Antibody variants against an actinomycete PTS EIIB type-2 domain-containing protein

Target sequence: MKHVAVVCGAGVATSSVIRKRIEAHYDVRKIDVNVTQATVMDLLSPQFSADAIVTTVTIPTSIGIPQLSGMPLLLGTDSRVTFEALDQLLGFTSRREDPQA

Starting antibody Fv: VH: QVQLQQSGPRLVRPSQTLSLTCAISGDSVSATYRVWSWIRQSPSRGLEWLGRTSYSSKWSNDYAVSVKSRITVNPDTSRNQFTLQLNSVTPEDTALYYCARFSVSDDDPPSMYWGQGTLVTVSS VL: QSALTQPASVSGSPGQSITISCTGTSSDIGPDAIITWYQQHPDKAPKVLLYYDDIRASGVSSRFSGSKSGNTASLTISGLQAEDQADYHCSSTLSPGVMVFGGGTKLTVL

The two are predicted to dock like this:
């Protein structure tokens, strides 16, 4: 099961919106994805792990986990692009890909 | 306090271009995490979203399919405003026009502000 | 044009609960669509009641609540009051940032 961590600043509603939208997106597709909310402080723990981070704040690349901006999911302007990128980071097949003939 | 002040003509002839301006105070048109939109309302069609502009490292726009061939929404950072241009108008474009700002941040609730509305009549 | 269907009118008596529906196709109200609800009194701009399906805007009474299931979003107003008499609109924000509105619902408080 792939794990996505949602990281926001102090805004609880913001993190919850992003988490719920990611969960709903994959639930409709019948894909199991574990989506958690995390703080920037959680990222400093050596125990922290995730397959991808969706974030509204700046996170150092030294963390070593692939990152995407969560702001398009709040604004609604680039939601499809965001989910296509997330699928690629998690290794899922995009619906836009053509199958081999 | 964020305020959106609209200006523009109230009567436009068919086939001309409708141009409206939304002046912004209390915020910047180039601020990130904002969506600057034009929305119109008529008794026959209700509310219609026309288009938006937003800034995130670069400007991006989206427009409603129904007007996409005729519409432009432009930010103006020097005057802190954004404009609507709707070309080749017909009487079907008669409506009350609003500008609006939607904003989000990582530590404030989302908010939306509306301009005062401009009633535009398209008629000969 | 309107991609979302709302009832043209609803009515209720003070103290009752009413629900206004907003229905579209899966492409208009999908799992990742953002639903917003608005209240509009005569001669005024709409004001947001709920963001993101069910998150109340600042200053909005807890009598207003929202839900979304399948391709239908719902606004529920409990404890109906005379000042709730207004037009109510829904919108869906879709990728790549296109927004569509419902046709609007006139609420009459009897």
């Amino acid at each position: 099961m792939k794990h996505v961590a949602v990281v926001c600043g102090a805004g609880v509603a913001t993190s919850s919106v992003i988490r719920k939208r990611i969960e709903a997106h994959y639930d409709v597709r019948k894909i199991d994805v574990n989506v958690t909310q995390a703080t920037v402080m959680d990222l400093l723990s050596p125990q922290f792990s995730a397959d991808a981070i969706v974030t509204t704040v700046t996170i150092p690349t030294s963390i070593g986990i692939p990152q995407l901006s969560g702001m398009p999911l709040l604004l609604g302007t680039d939601s499809r692009v965001t989910f296509e990128a997330l699928d690629q980071l998690l290794g899922f097949t995009s619906r836009r890909e053509d199958p081999q003939a | 306090q964020v305020q959106l002040q609209q200006s523009g003509p109230r009567l436009v002839r068919p086939s001309q271009t409708l141009s409206l301006t939304c002046a912004i105070s209390g915020d910047s048109v180039s601020a990130t995490y904002r969506v600057w939109s034009w929305i119109r309302q008529s008794p026959s069609r209700g509310l219609e979203w026309l288009g938006r502009t937003s800034y995130s490292s670069k400007w991006s726009n989206d427009y409603a399919v129904s007007v996409k061939s005729r519409i432009t929404v432009n930010p103006d950072t020097s005057r802190n405003q954004f404009t609507l241009q709707l070309n080749s108008v017909t009487p079907e474009d008669t409506a009350l026009y609003y500008c609006a700002r939607f904003s989000v941040s990582d530590d404030d609730p989302p908010s939306m502000y509306w301009g005062q509305g401009t009633l535009v009549t398209v008629s000969s | 044009q309107s991609a979302l269907t709302q009832p043209a009118s609803v009515s209720g008596s003070p103290g009752q609960s009413i629900t206004i529906s907003c229905t579209g196709t899966s492409s208009d109200i999908g799992p990742d669509a953002i639903i917003t609800w608005y209240q509009q009194h005569p001669d005024k701009a709409p004001k947001v009641l709920l963001y993101y399906d069910d998150i109340r805007a600042s200053g909005v009474s807890s009598r207003f609540s929202g839900s979304k299931s399948g391709n239908t979003a719902s606004l529920t107003i409990s404890g109906l009051q005379a000042e709730d008499q207004a037009d109510y609109h829904c919108s869906s924000t879709l990728s790549p940032g296109v927004m569509v509105f419902g046709g609007g619902t006139k609420l009459t408080v009897l």

The site combined a helical face running from Val17 to Val28 with a hydrophobic patch at Met71, Leu74 and Leu75 and the loop that followed it. The light chain lay along the helical face, and both chains met the stretch from Met71 to Asp78. Antibody residues carry H: for heavy or L: for light and are numbered sequentially along each chain, while target residues have no prefix. All structures and outcomes came from computational prediction, and none was measured in an assay.

The first mutant, H:D106L in CDR-H3, was predicted to destabilize the complex relative to the start. The aspartate had lightly brushed Gly9, Ala10, Thr14, Thr56 and Val57, and the leucine version could not be placed reliably. Loop backbone and threonine hydroxyls probably suited a small polar side chain better than a hydrophobic one.

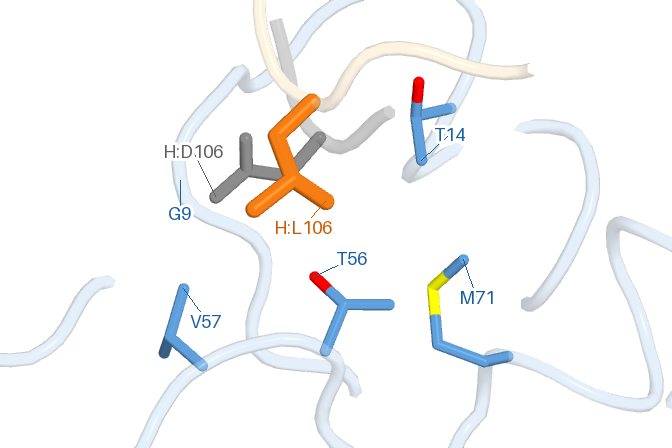
H:D106L is shown with the old side chain in gray, the new one in orange, and target residues Gly9, Thr14, Thr56, Val57 and Met71 in blue. These views use one predicted model apiece and draw its polar contacts as dashes; the description keeps to bonds found in a majority of the models.

The swap L:D54E in CDR-L2 was predicted to be neutral. The longer glutamate formed a salt bridge with Lys20, which the aspartate had only grazed. Such pairs often gain little over their interactions with water, which may explain the result. The starting design remained the current lead.

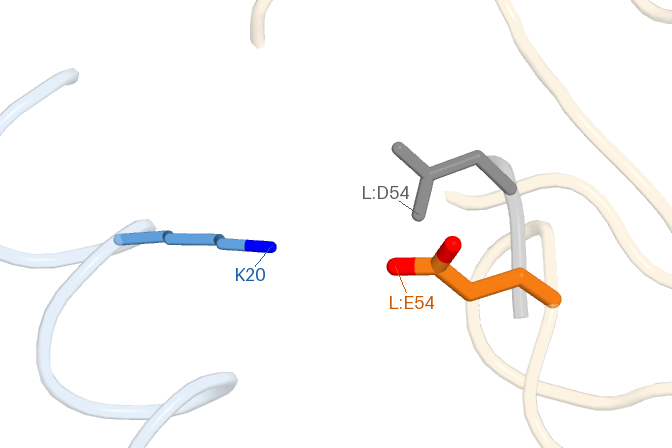
L:D54E is shown beside target Lys20.

For H:F102H in CDR-H3, the predicted effect was negative. Phenylalanine had rested against Leu75, whereas the histidine mutant had no dependable arrangement on the target. A smaller, more polar ring was probably a poorer partner for the leucine.

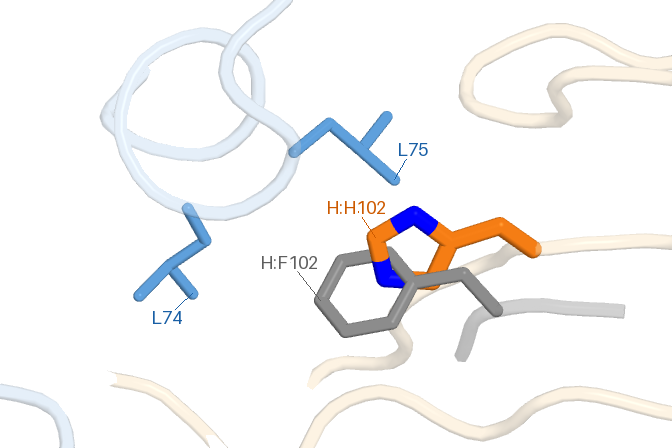
H:F102H appears with target Leu74 and Leu75.

In CDR-L3, L:G97L was expected to hurt. The glycine had shared a backbone-to-backbone hydrogen bond with Gly76, and the mutant's placement was uncertain. Two backbones that close leave little room, so the added side chain may have crowded the target loop.

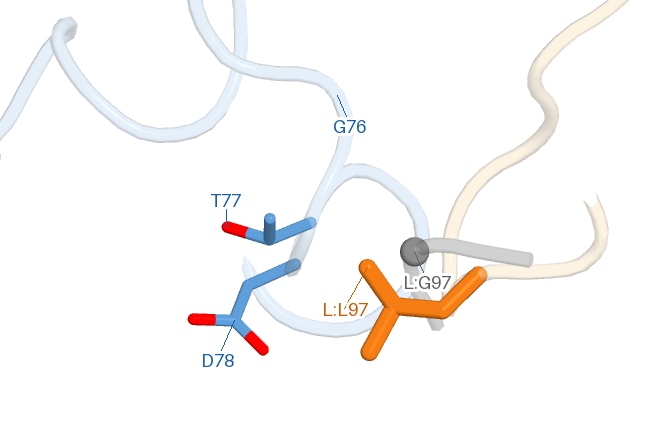
L:G97L is laid onto the earlier design's pose, near target Gly76, Thr77 and Asp78.

The CDR-H3 mutant H:V104M was predicted to be severely damaging. Valine had nestled against both Leu74 and Leu75, but no trustworthy pose emerged with methionine. Since both side chains are hydrophobic, the likely problem was shape, with a long, flexible chain replacing a compact, branched one.

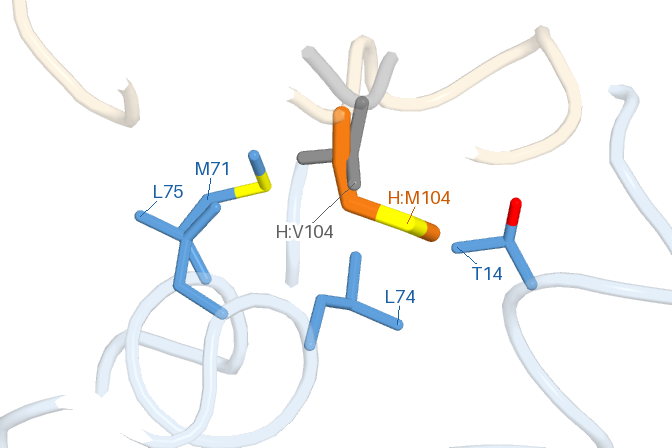
H:V104M is drawn among target Thr14, Met71, Leu74 and Leu75.

Also in CDR-H3, H:F102L had a negative predicted effect. The model left it unclear whether leucine could take over the phenylalanine's contact with Leu75. Together with the histidine result, this suggested that neither a ring nor hydrophobic character was enough alone.

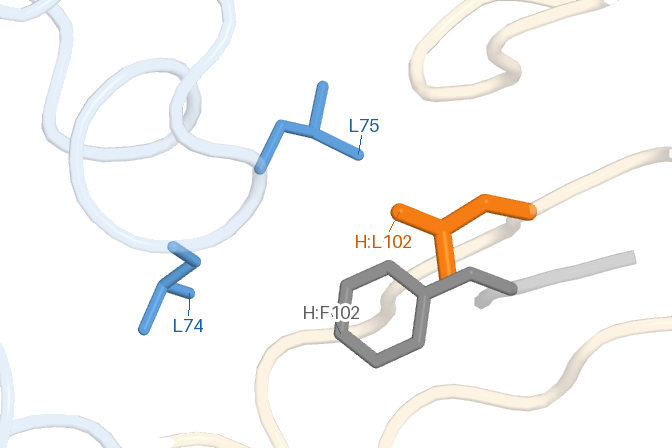
H:F102L is shown next to target Leu74 and Leu75.

The swap L:I34T in CDR-L1 was predicted to be tolerated, with no gain, and was not kept. Threonine lay against Arg21 just as isoleucine had. Both branch at the beta carbon, and that shared shape may have been sufficient for this contact.

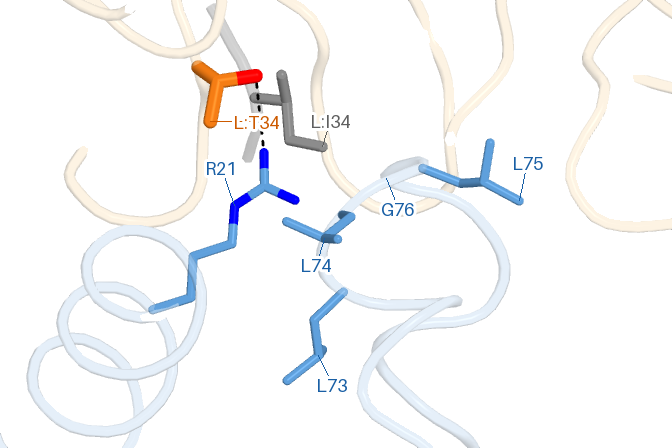
L:I34T appears with target Arg21 and the stretch from Leu73 to Gly76.

In CDR-L2, L:Y52N was predicted to destabilize the complex greatly. Tyrosine had done two jobs, packing against Val17 and Leu74 and hydrogen bonding to the Leu74 backbone. The mutant could not be positioned with confidence, but asparagine was presumably too short and polar to span that surface.

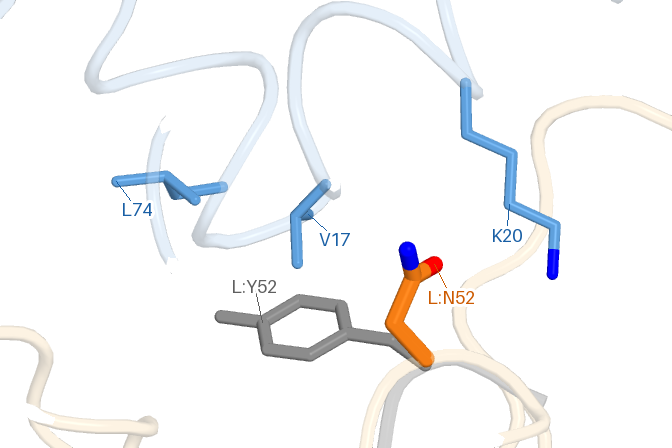
L:Y52N is shown with target Val17, Lys20 and Leu74.

The CDR-H2 swap H:S56D had a positive predicted effect, and this mutant became the current lead. Neither serine nor aspartate held a consistent contact with the target, so the contacts did not explain the gain.

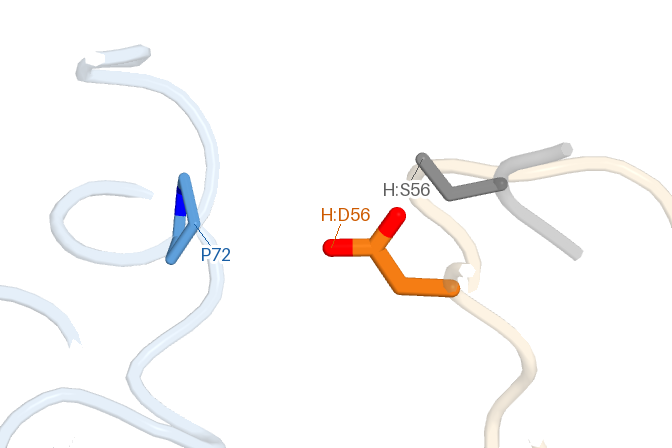
H:S56D is drawn with target Pro72.

On that background, H:F102W in CDR-H3 was expected to hurt badly. The phenylalanine contact with Leu75 gave way to an uncertain pose, perhaps because the larger indole did not fit. With histidine, leucine and tryptophan all falling short, the position appeared to need phenylalanine's particular size and nonpolar face.

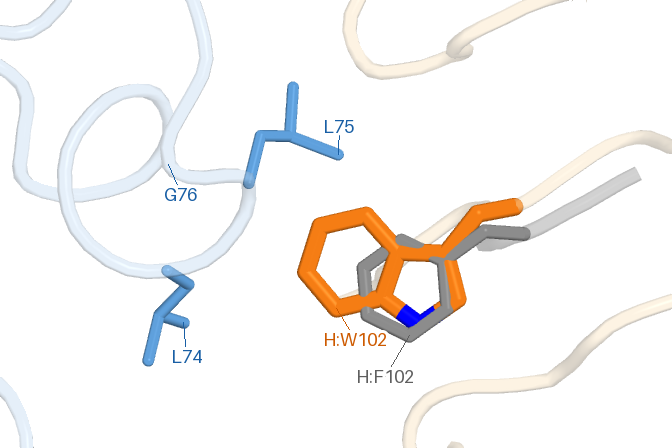
H:F102W appears beside target Leu74, Leu75 and Gly76.

The mutant L:D32E, in CDR-L1, was predicted to stabilize the complex. Aspartate had hydrogen bonded to Arg21 through its own backbone, whereas glutamate lay against Ala24 and His25 and hydrogen bonded to His25. The extra methylene plausibly gave it the reach to engage that part of the helix. Elsewhere, H:Asp106 gained a hydrogen bond to the Gly9 backbone. The swap joined H:S56D in the current lead.

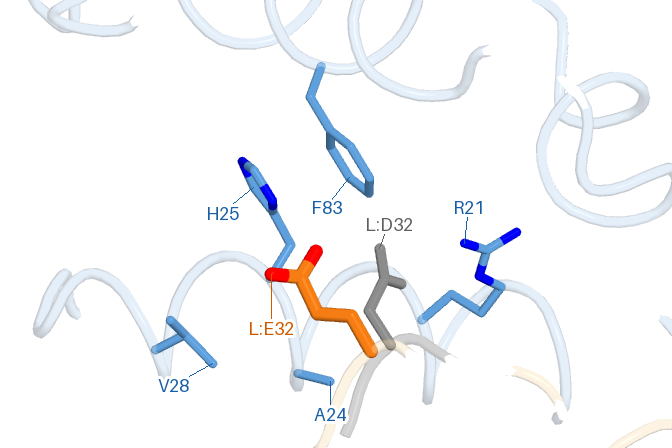
L:D32E is shown with target Arg21, Ala24, His25, Val28 and Phe83.

For L:Y52G in CDR-L2, the predicted effect was strongly negative. Glycine only skimmed Val17 and Lys20, giving up the tyrosine's packing and its hydrogen bond to Leu74. The surroundings shifted: L:Tyr51 bonded to the Leu74 backbone, L:Ile55 met Ala13, and the L:Glu32 backbone bonded to Arg21. Meanwhile H:Asp106 lost its bond to Gly9 and its packing against Thr56. The new contacts apparently could not replace the ring.

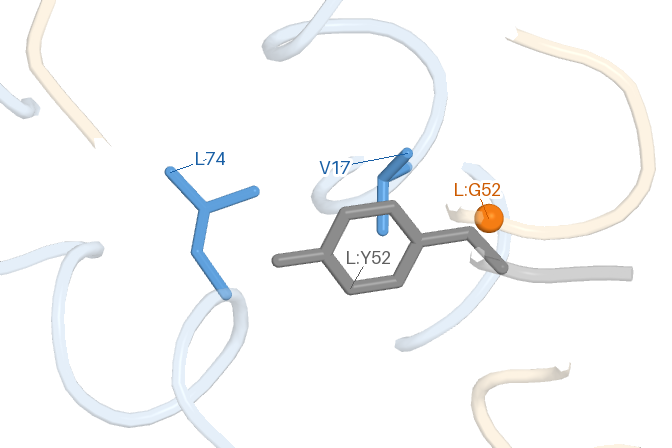
L:Y52G is drawn next to target Val17 and Leu74.

Back in CDR-L1, L:E32F was predicted to be highly damaging. Glutamate had engaged Ala24 and His25, and the phenylalanine mutant yielded no reliable pose. A rigid, nonpolar ring could not supply the side-chain hydrogen bond and may also have been too bulky against the helix.

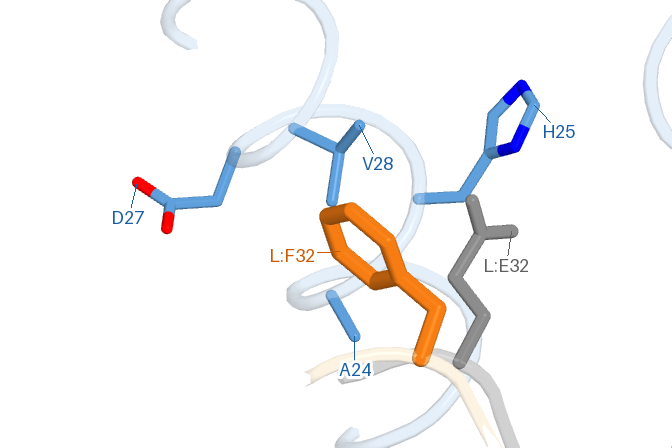
L:E32F is laid onto the earlier design's pose, with target Ala24, His25, Asp27 and Val28.

The CDR-L3 swap L:P96T was predicted to be advantageous and was carried into the current lead. Proline had leaned on Asp78, while threonine lay against Arg80. H:Arg52 gained a hydrogen bond to the Gly76 backbone, and H:Asp106 gained packing against Gly9. There were possible costs too, as H:Val104 lost its Leu75 contact and the framework residue H:Asp62 came near the similarly charged Asp78. Removing proline's backbone constraint may have let the loop, and the interface around it, settle more favorably.

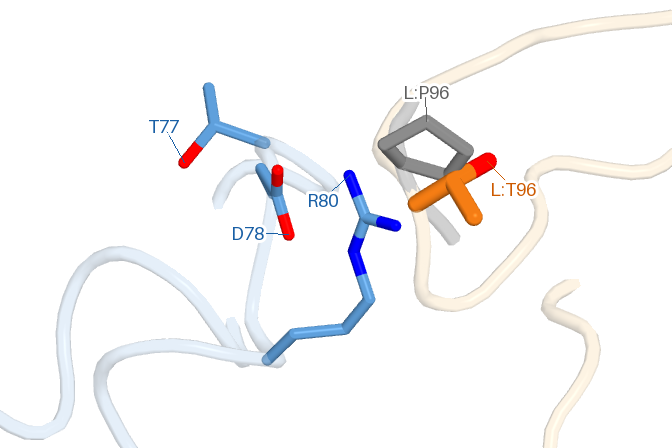
L:P96T appears with target Thr77, Asp78 and Arg80.

In CDR-H2, H:R52Y made no appreciable predicted difference, and arginine stayed. Tyrosine kept the packing against Thr77 but lacked the hydrogen bond to Gly76, and H:Asp62 no longer sat close to Asp78. The lost bond and the relieved repulsion may have offset each other, or both may have mattered little.

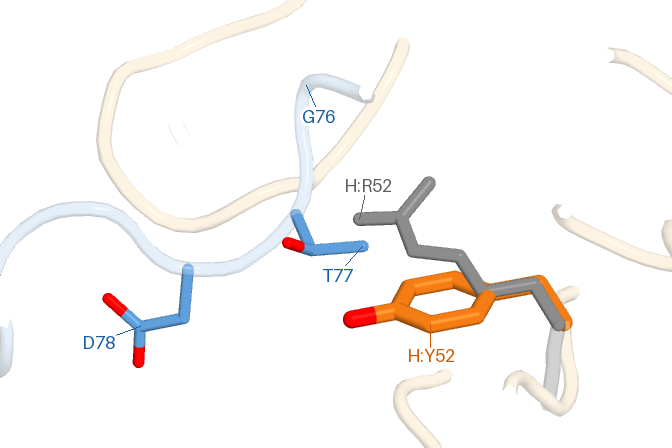
H:R52Y is shown beside target Gly76, Thr77 and Asp78.

The mutant H:D56G, also in CDR-H2, was predicted to be tolerated but did not displace the current lead. Aspartate had by then come to graze Ser69, whereas glycine made no lasting contact, and H:Asp106 lost a backbone-to-backbone bond with Gly11. Because glycine did about as well, the earlier gain from replacing serine was hard to attribute to negative charge.

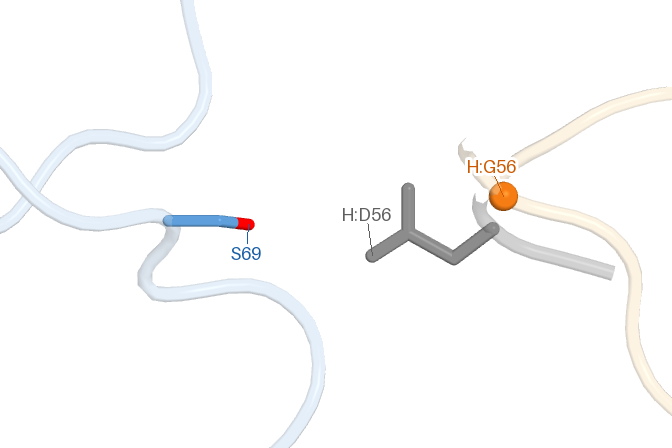
H:D56G is drawn with target Ser69.

For L:T96S in CDR-L3, the predicted effect was neutral, and threonine was retained. Serine kept the contact with Arg80, so the methyl group seemed dispensable. This fitted the idea that the position benefited from a small polar residue in place of proline.

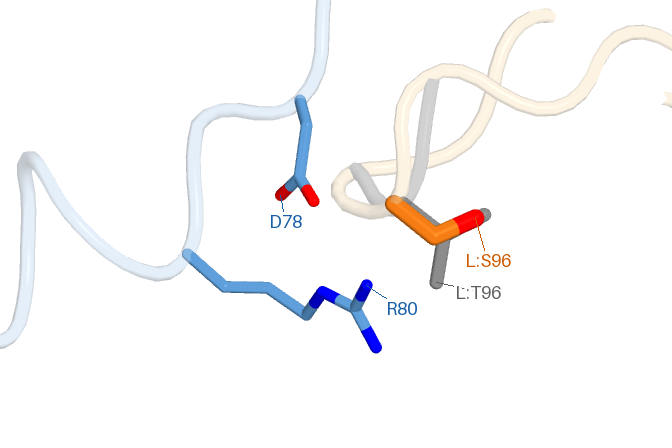
L:T96S appears next to target Asp78 and Arg80.

The CDR-L2 swap L:I55L was expected neither to help nor to hurt, and it was not adopted. Isoleucine had made only glancing contact with Val17, and leucine had no persistent partner, as might be expected at the rim of an interface.

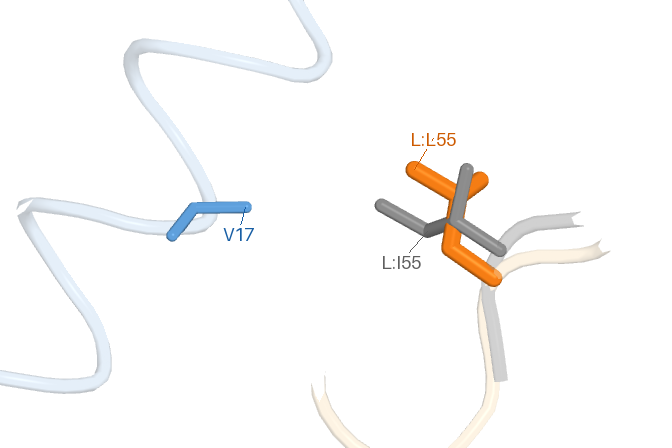
L:I55L is shown with target Val17.

The best design overall carried H:S56D, L:D32E and L:P96T. It was predicted to be far better than the start, and its interface was modelled with confidence.

Final antibody Fv: VH: QVQLQQSGPRLVRPSQTLSLTCAISGDSVSATYRVWSWIRQSPSRGLEWLGRTSYDSKWSNDYAVSVKSRITVNPDTSRNQFTLQLNSVTPEDTALYYCARFSVSDDDPPSMYWGQGTLVTVSS VL: QSALTQPASVSGSPGQSITISCTGTSSDIGPEAIITWYQQHPDKAPKVLLYYDDIRASGVSSRFSGSKSGNTASLTISGLQAEDQADYHCSSTLSTGVMVFGGGTKLTVL

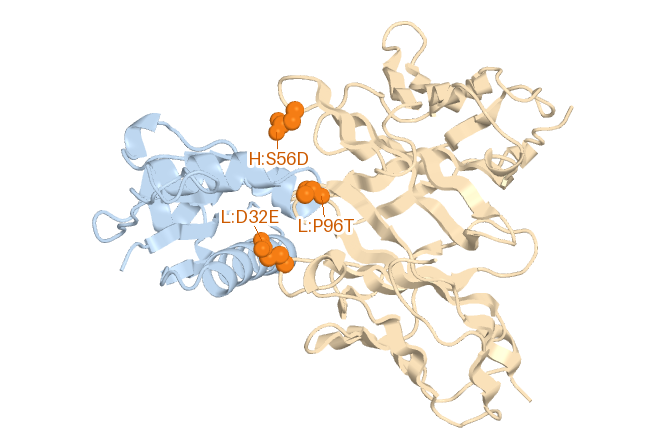
The whole final complex is shown with the target in pale blue, the binder in pale orange, and the side chains that differ from the start as orange spheres.

The predictions favored closely fitted hydrophobic side chains around target Leu74 and Leu75: phenylalanine at H:102, compact valine at H:104, and tyrosine at L:52, which also reached Val17 and bonded to the Leu74 backbone. H:Tyr33 on Met71 and H:Val35 on Leu75 completed the patch, although neither was varied.

Around that core, they favored polar residues of suitable length. Glutamate at L:32 reached His25, and aspartate at H:106 ended up hydrogen bonded to Gly9, Gly11 and Thr56. CDR-L3 did best with threonine or serine at L:96, against Arg80, and glycine was preferred to leucine at L:97. In the final model, this loop also met Gly76 through L:Thr93 and bonded to Ser79 through the L:Ser95 backbone. Aspartate or glycine served at H:56 for reasons the contacts left open, while H:52, L:34, L:54 and L:55 each accepted the one alternative tried.

The predictions argued against removing the ring at L:52, changing the size or polarity of H:Phe102, lengthening H:Val104, and putting large hydrophobic side chains at L:32, L:97 or H:106.